Reading an antibody interface on an MmcQ-like protein

A glutamate sits near the end of a helix in the MmcQ-like protein from Rhodobacterales, its charged side chain flanked in sequence by a hydrophobic isoleucine and methionine. That helix and the nearby loops form the site for the antibody Fv variants compared here. All structures and binding effects are computed rather than measured, so they may be mistaken.

Target sequence: MSDPDITALCAALPGASCSQPFGPEADVWKLAGKIFAIVSTMGGGVSVKCRDTETAHLLIEMGRATPAPYLPRGGWVRIMPGTMPPDELAERIATSYAVIRASLPKRLRDQTLA

Starting Fv: VH: QVQLQESGPGLVKPSETLSLTCTVSGFSGGRYGRHWVRQAPGKGLEWLGVILSSGITEYNTPFTSRLTISVDTSKNQFSLKLSSVTAADTAVYYCARTYQGIFEHWGQGTLVTVSS VL: EIVLTQSPDFQSVTPKEKVTITCRASQSVYIYLHWYQQKPDQSPKLLIKHASTLESGIPSRFSGSGSGTDFTLTINSLEAEDAATYYCQQNFEFPWTFGQGTKLEIK

Predicted structure:
């Protein structure tokens, strides 16, 4: 199990669901079938989508995050536990959820309103 | 085999501009921070600033009005200009490159003496 | 600006002894603390990244520990070639800063 606080943040997001399609080493969090976070169960942190690809590049270049191991396309980063202030990490998870929610058809977006 | 080499004048007069170029040789893919670090004789290391792959620059506070770091990607070079120098700017100047925030490669350093 | 304070400034050490160097940050840098070795007339060489990760090619007698504000570099059995100045460095926030250095000499 990775950081319990990360799991709680993902679980609290409206419409979030969790499964292990890649095996027991990672919890995959989805909204309407689209991934917004991958949380390691082995202390390997959380992979999230940034607001845009340039933000992801900046975080990686600065060493604040690394490339996401399961999501090789741009815009995704991995953040290790204890390497980022907790409130910043919460913002990164919320941003990933918001980016993914914004990509949904309107009907599906409306279903995720609390 | 990435190598960095500083070049430029070793003697600069007070009030003039110190100008150095770092030439990067060897191939490496990725995004790198390009830094200047200096060390006054017998003293510790002092970070001067960086130019990021995006072109964003960050300078250490005492140098914000005098320091310019720039890059020429066509020549695989980056440069330092430090204006209005005094004897306090006498130091060994290192160029250095970071990958994912970690200094991986350093030049050998070049001594610049500020003297009339 | 994050100030890194090393201790001691200087230490004369007998070969094969254990050496401990500390670095204290004026505010938390989480794990964004790195250790460098610098020999006379040479550029710095990375030893430890992210507080405790040994850089490839560095002897296992070197180790690092700590997080937040208090960090330690340890040399478990000092060798003559370890005579050098050691610096901690943070890259958590700009401006990046170095500690003042710790000079180790061999008795």
């Amino acid at each position: 199990m990775s950081d319990p606080d990360i799991t709680a943040l993902c679980a609290a997001l409206p419409g979030a669901s969790c499964s292990q399609p890649f095996g027991p080493e990672a919890d995959v969090w989805k909204l309407a079938g689209k991934i917004f976070a991958i949380v390691s169960t082995m202390g390997g942190g959380v992979s999230v989508k940034c607001r845009d690809t340039e933000t992801a590049h900046l975080l990686i270049e600065m060493g604040r995050a690394t490339p996401a191991p399961y999501l090789p396309r741009g815009g995704w980063v991995r953040i290790m536990p204890g390497t980022m202030p907790p409130d910043e990490l919460a913002e990164r998870i919320a941003t990933s959820y918001a980016v993914i929610r914004a990509s949904l058809p309107k009907r599906l977006r409306d279903q995720t309103l609390a | 085999q990435v190598q960095l080499q500083e070049s430029g004048p070793g003697l600069v007069k007070p009030s003039e501009t110190l100008s150095l170029t770092c030439t990067v040789s060897g191939f490496s893919g990725g995004r790198y921070g390009r830094h200047w670090v200096r060390q006054a004789p017998g003293k510790g290391l002092e970070w001067l600033g960086v130019i990021l792959s995006s072109g964003i620059t960050e300078y250490n506070t005492p140098f914000t009005s005098r320091l310019t770091i720039s890059v020429d990607t066509s020549k695989n070079q980056f440069s330092l200009k430090l204006s209005s120098v005094t004897a306090a700017d006498t130091a060994v100047y290192y160029c250095a490159r970071t990958y994912q925030g970690i200094f991986e490669h350093w030049g050998q350093g070049t001594l610049v003496t500020v003297s009339s | 600006e994050i100030v890194l304070t090393q201790s001691p400034d200087f230490q004369s050490v007998t070969p094969k002894e254990k050496v401990t160097i500390t670095c204290r940050a004026s505010q938390s840098v989480y794990i964004y603390l790195h250790w460098y070795q610098q020999k006379p007339d040479q550029s710095p060489k990375l030893l430890i990244k992210h507080a405790s990760t040994l850089e490839s090619g560095i002897p296992s007698r070197f180790s690092g520990s700590g997080s937040g504000t208090d960090f330690t570099l340890t040399i478990n059995s000092l060798e003559a070639e370890d005579a050098a100045t050691y610096y901690c460095q943070q890259n958590f926030e700009f401006p990046w800063t170095f500690g003042q250095g710790t000079k180790l000499e061999i008795k």

Numbering runs sequentially along each chain, and binder residues carry a VH or VL label. At the start, VH gathers around that glutamate, target E61, while VL covers target M62, R64, T83 and P85. Each mutant is compared with the template, the best design so far.

The first mutant combines VH R31I, Y32F and S53R, and its predicted engagement fades sharply. In CDR-H1, VH I31 loses the arginine's salt bridge to target E54 and hydrogen bond to H57, while VH position 32 stays peripheral. In CDR-H2, VH R53 loses the serine's side-chain hydrogen bond to target E61. The missing polar contacts are a plausible cause, though no single mutation can be blamed.

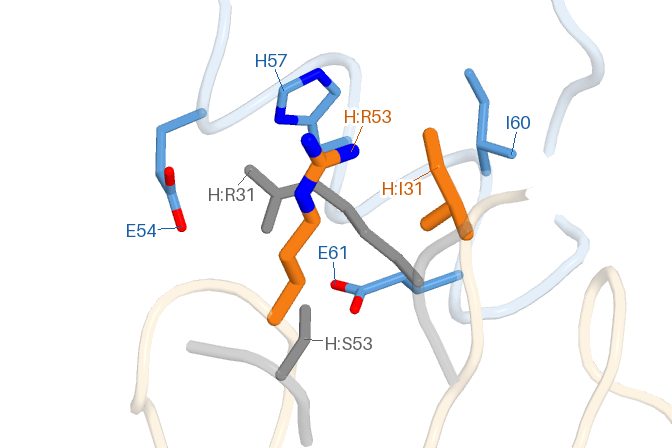
VH R31I and S53R beside target E54, H57, I60 and E61, with old side chains gray, new ones orange and target residues blue. The close-ups each come from a single predicted structure, whose polar contacts are dashed; only those that persist from model to model count as bonds in the text.

Once VL F92P enters CDR-L3, the Fv is expected to bind far more weakly. Proline still touches target R64, but the backbone hydrogen bond to it disappears, as does the packing against P85. Proline may also constrain the loop unfavorably.

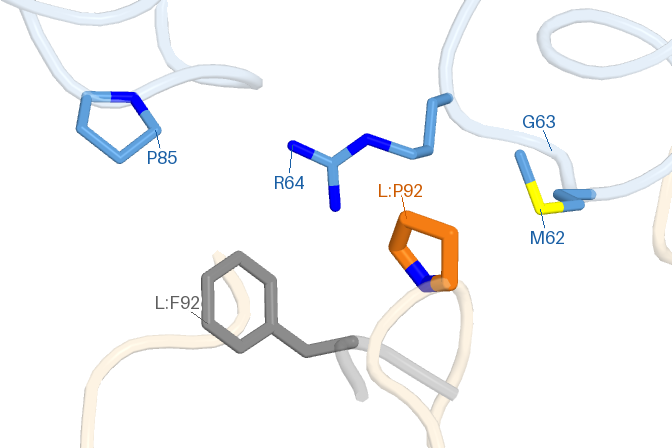
VL F92P with target M62, G63, R64 and P85.

For VH S53R with VL Y30F and Y32T, computed affinity declines. In CDR-L1, VL F30 reaches further along the target loop, but VL T32 gives up contact with target R64 and a hydrogen bond to T83. Target E61 also loses its bonds to the VH S53 side chain and VH G101 backbone. Together, these losses seem to outweigh the gains.

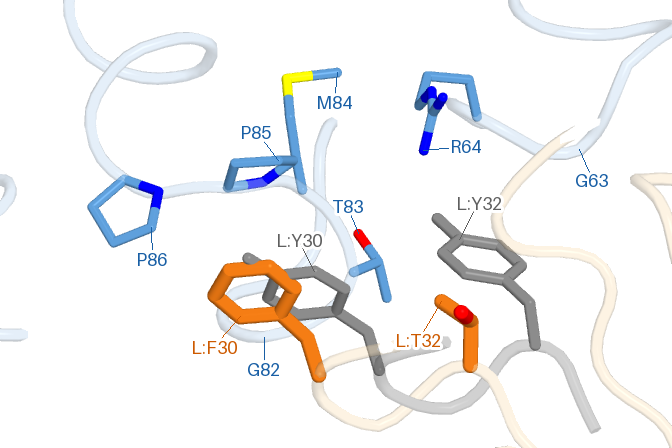
VL Y30F and Y32T near target R64 and the loop from G82 to P86.

The VH Q100S mutant's modelled engagement holds about steady. This CDR-H3 glutamine rests against target I60, whereas serine only grazes the surface, suggesting that the contact contributes little. The template keeps glutamine.

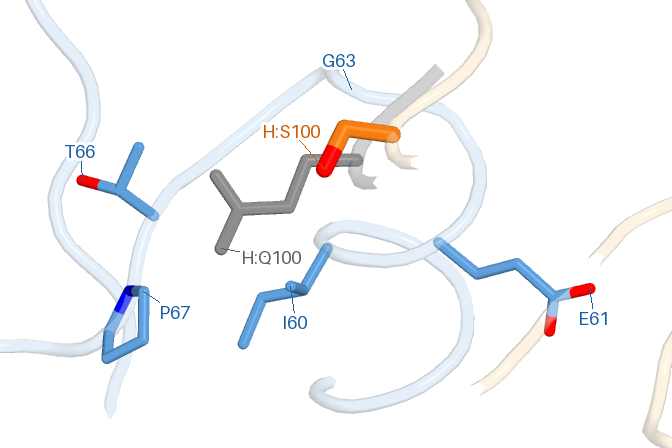
VH Q100S with target I60, E61, G63, T66 and P67.

With VL Y32F, the Fv is predicted to bind about as tightly as before. The ring still lies against target R64 and T83, so the lost hydroxyl and its bond to the T83 backbone look dispensable. The template is unchanged.

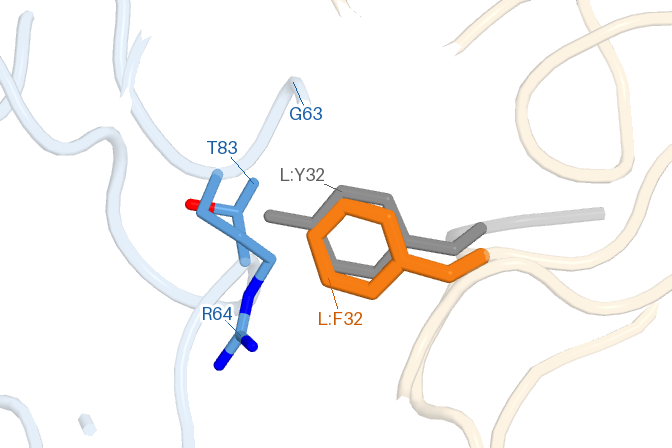
VL Y32F beside target G63, R64 and T83.

Computed affinity for VH R31N falls below the template's. Asparagine is shorter than arginine and uncharged, which probably explains why it loses the salt bridge to target E54 and hardly reaches H57 or E61.

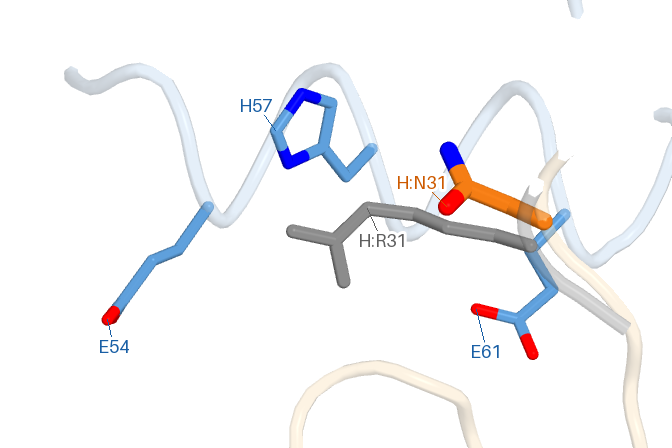
VH R31N facing target E54, H57 and E61.

The VL Y32R mutant's predicted engagement intensifies. Arginine keeps the packing against target R64 and T83 but bonds to the backbone of M62 instead of T83. Nearby, VL I31 gains a backbone hydrogen bond with target G82, and VL Y30 reaches target P86. These gains apparently offset placing a positive charge near target R64. This mutant becomes the template.

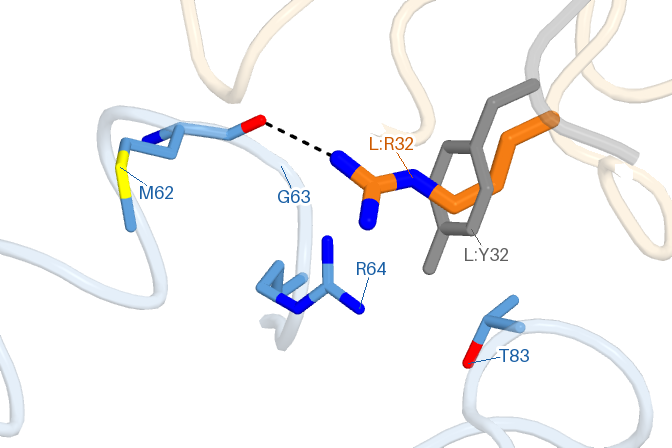
VL Y32R with target M62, G63, R64 and T83.

Adding VH Q100E with VL I31T and F92Y yields a weaker predicted binder. VH E100 adds contact with target P67, VL T31 trades packing for another hydrogen bond to target G82, and VL Y92 keeps the phenylalanine's contacts. VL Y30 shifts from target P86 toward G82 and T83. These contacts do not clearly explain the decline.

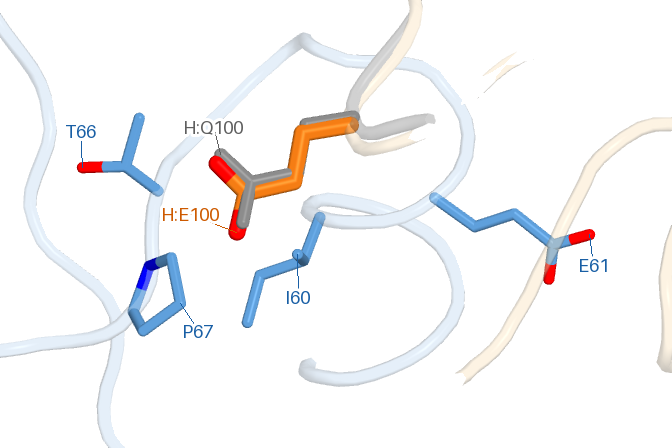
VH Q100E near target I60, E61, T66 and P67.

For VH L52I, in CDR-H2, modelled affinity drops steeply. Leucine lies against target E61 and M62, while isoleucine contacts L58 instead. Branching closer to the backbone may keep it from filling the same space, and a new salt bridge from VH R31 to target E61 does not compensate.

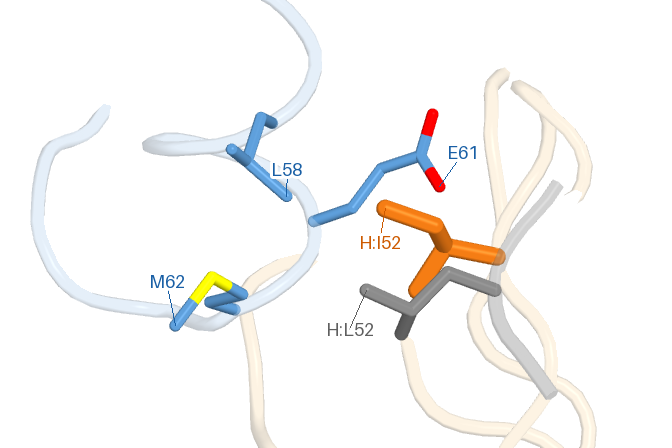
VH L52I beside target L58, E61 and M62.

The VL Y30K mutant's engagement is expected to fade greatly. Tyrosine covers target P85 and P86, a nonpolar surface that probably suits a charged lysine poorly. The mutant cannot be placed reliably, however, so its contacts are unknown.

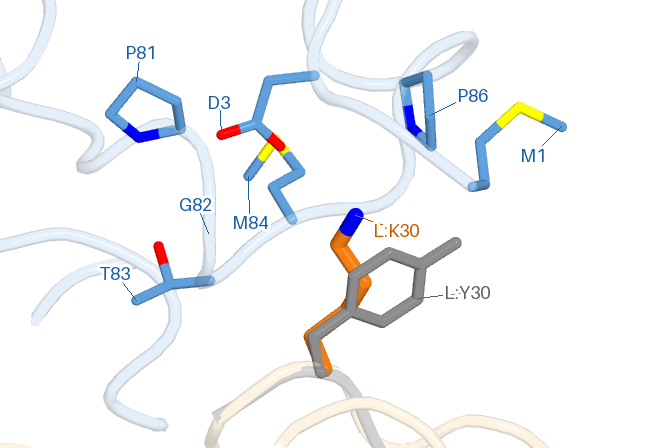
VL Y30K with target M1, D3, P81 through M84, and P86.

Once VL F92V is introduced, predicted binding weakens. Valine preserves the backbone hydrogen bond to target R64 but no longer reaches P85, and VL Y30 loses target P86. As with proline, a smaller side chain here seems to leave useful surface uncovered.

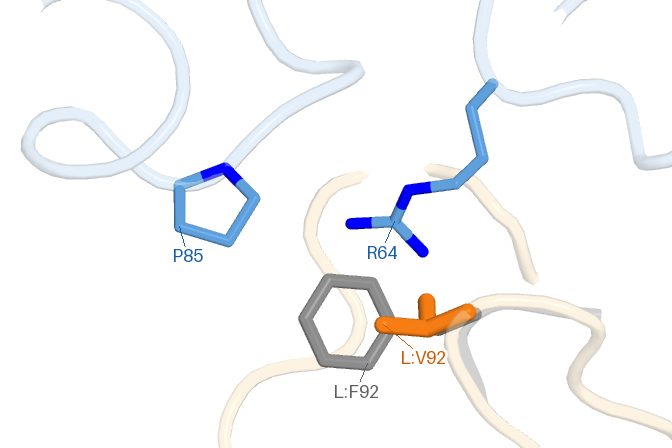
VL F92V next to target R64 and P85.

Computed affinity for VH G101L with VL I31S and W96Y falls far below the template's. Beforehand, VH G101 and VL I31 bond backbone to backbone with target E61 and G82 respectively, while VL W96 only brushes target M62. Leucine might crowd the close approach that glycine allows, but there is no dependable structure, and the mutations cannot be separated.

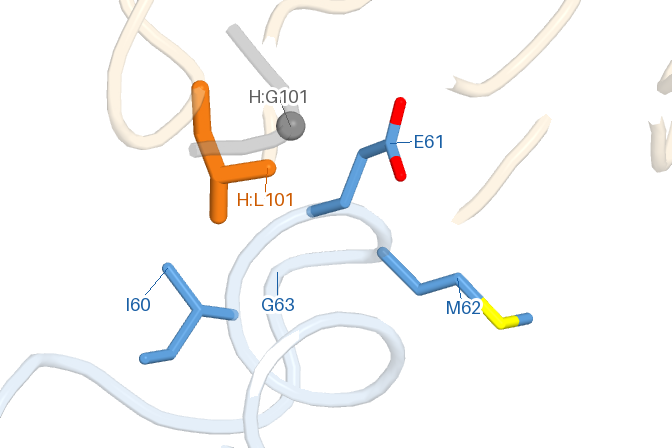
VH G101L beside target I60 through G63.

With VH L52F plus VL Y30L and R32L, predicted engagement strengthens. VH F52 keeps target E61 and M62 and adds L58. VL L30 lies along target G82 through P85, while VL L32 retains target T83, giving up the bond to M62 but removing the charge near R64. Hydrogen bonding to target E61 passes from VH S53 to VH S54, and VH R31 forms a salt bridge with that glutamate. Better nonpolar fit may explain the gain, but the credit belongs to the set, which is carried forward as the template.

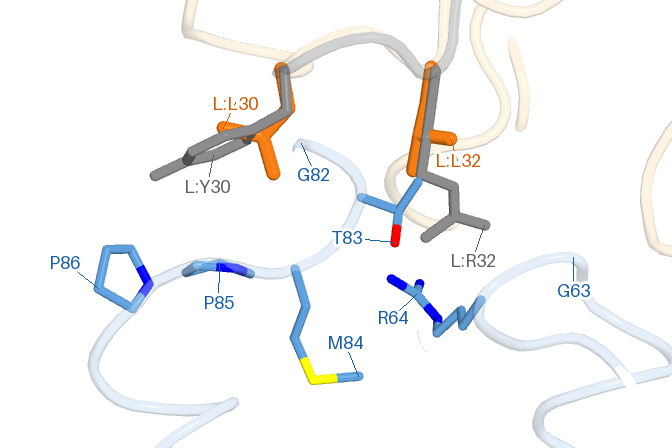
VL Y30L and R32L near target G63, R64 and G82 through P86.

Introducing VH S54R in CDR-H2 makes the Fv neither a clearly tighter nor a weaker predicted binder. Arginine forms a salt bridge with target E54, while VH R31 loses its bridge to target E61. VH S53 resumes hydrogen bonding to that residue, so the changes may cancel. The template stays.

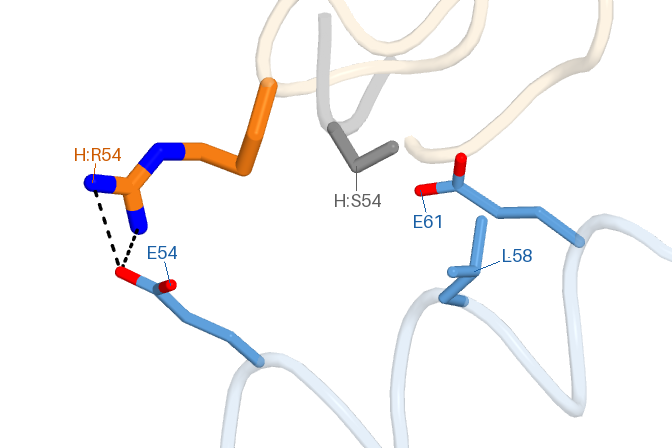
VH S54R with target E54, L58 and E61.

Modelled affinity for VH S54N shows no real departure from the template. Asparagine scarcely meets the target, and VH I56 loses contact with target L58. Again VH S53 takes over the bonds to target E61, which may cushion the change. The mutation is not kept.

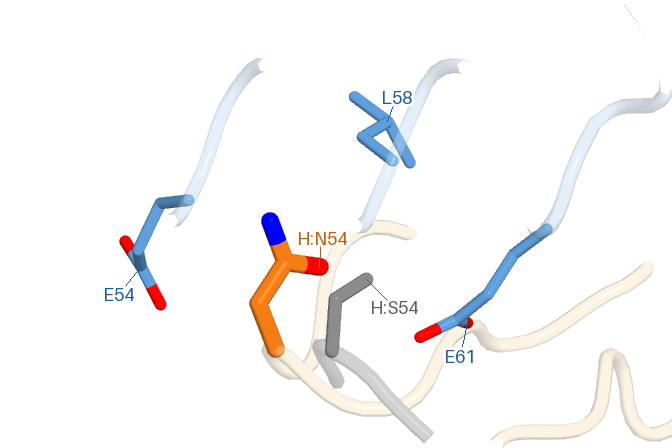
VH S54N with target E54, L58 and E61.

Combining VH R31E with VL L32I and F92R reduces predicted engagement. VH E31 gains a hydrogen bond to target H57 but replaces the salt bridge to E61 with a like charge. VL R92 pairs with target E88 yet sits near the positive R64, and VL I32 still touches target T83. Repulsion at either site could contribute.

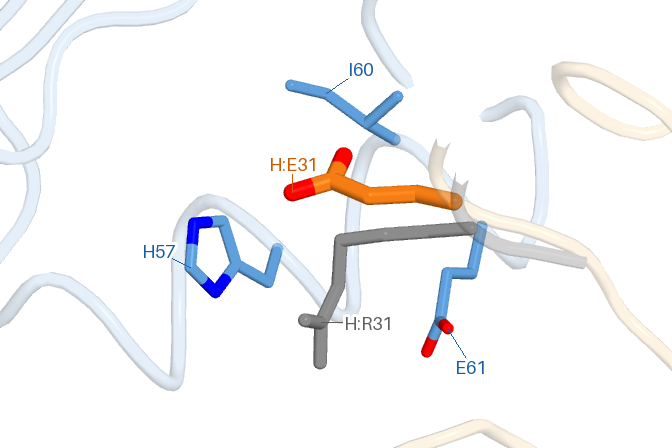
VH R31E facing target H57, I60 and E61.

The best design overall carries VH L52F, VL Y30L and VL Y32L relative to the start. It is predicted to bind far better than the starting Fv, and its interface is modelled with confidence.

Final Fv: VH: QVQLQESGPGLVKPSETLSLTCTVSGFSGGRYGRHWVRQAPGKGLEWLGVIFSSGITEYNTPFTSRLTISVDTSKNQFSLKLSSVTAADTAVYYCARTYQGIFEHWGQGTLVTVSS VL: EIVLTQSPDFQSVTPKEKVTITCRASQSVLILLHWYQQKPDQSPKLLIKHASTLESGIPSRFSGSGSGTDFTLTINSLEAEDAATYYCQQNFEFPWTFGQGTKLEIK

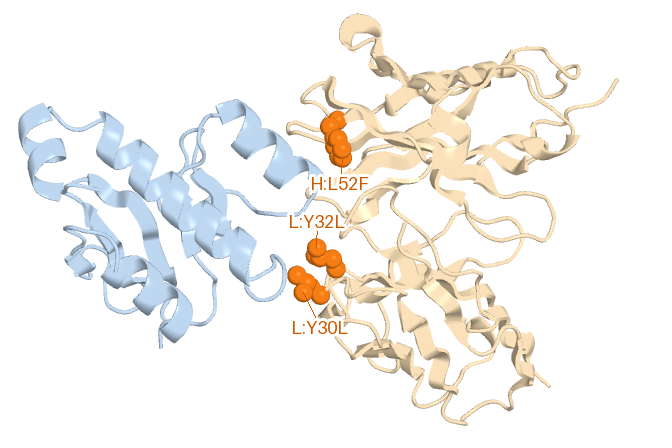
The whole final complex, with the target pale blue, the binder pale orange and side chains that differ from the start as orange spheres.

On the target helix, the predictions favor polar partners for E61 with nonpolar packing alongside. That means arginine at VH 31, a serine able to hydrogen bond from VH 53 or 54, and probably glycine at VH 101. VH 52 does best with a hydrophobic side chain that covers target E61 and M62, as leucine and phenylalanine do. VH 54 tolerates substitution when VH S53 is present, and VH 100 accepts serine.

On the target loops, the predictions favor leucine or tyrosine at VL 30 and phenylalanine at VL 92, both against target P85, with the VL I31 backbone bonded to target G82. VL 32 contacts target T83 and accepts varied chemistry, with leucine in the best combination. They argue against removing the positive charge at VH 31, isoleucine at VH 52, lysine at VL 30, and proline or valine at VL 92.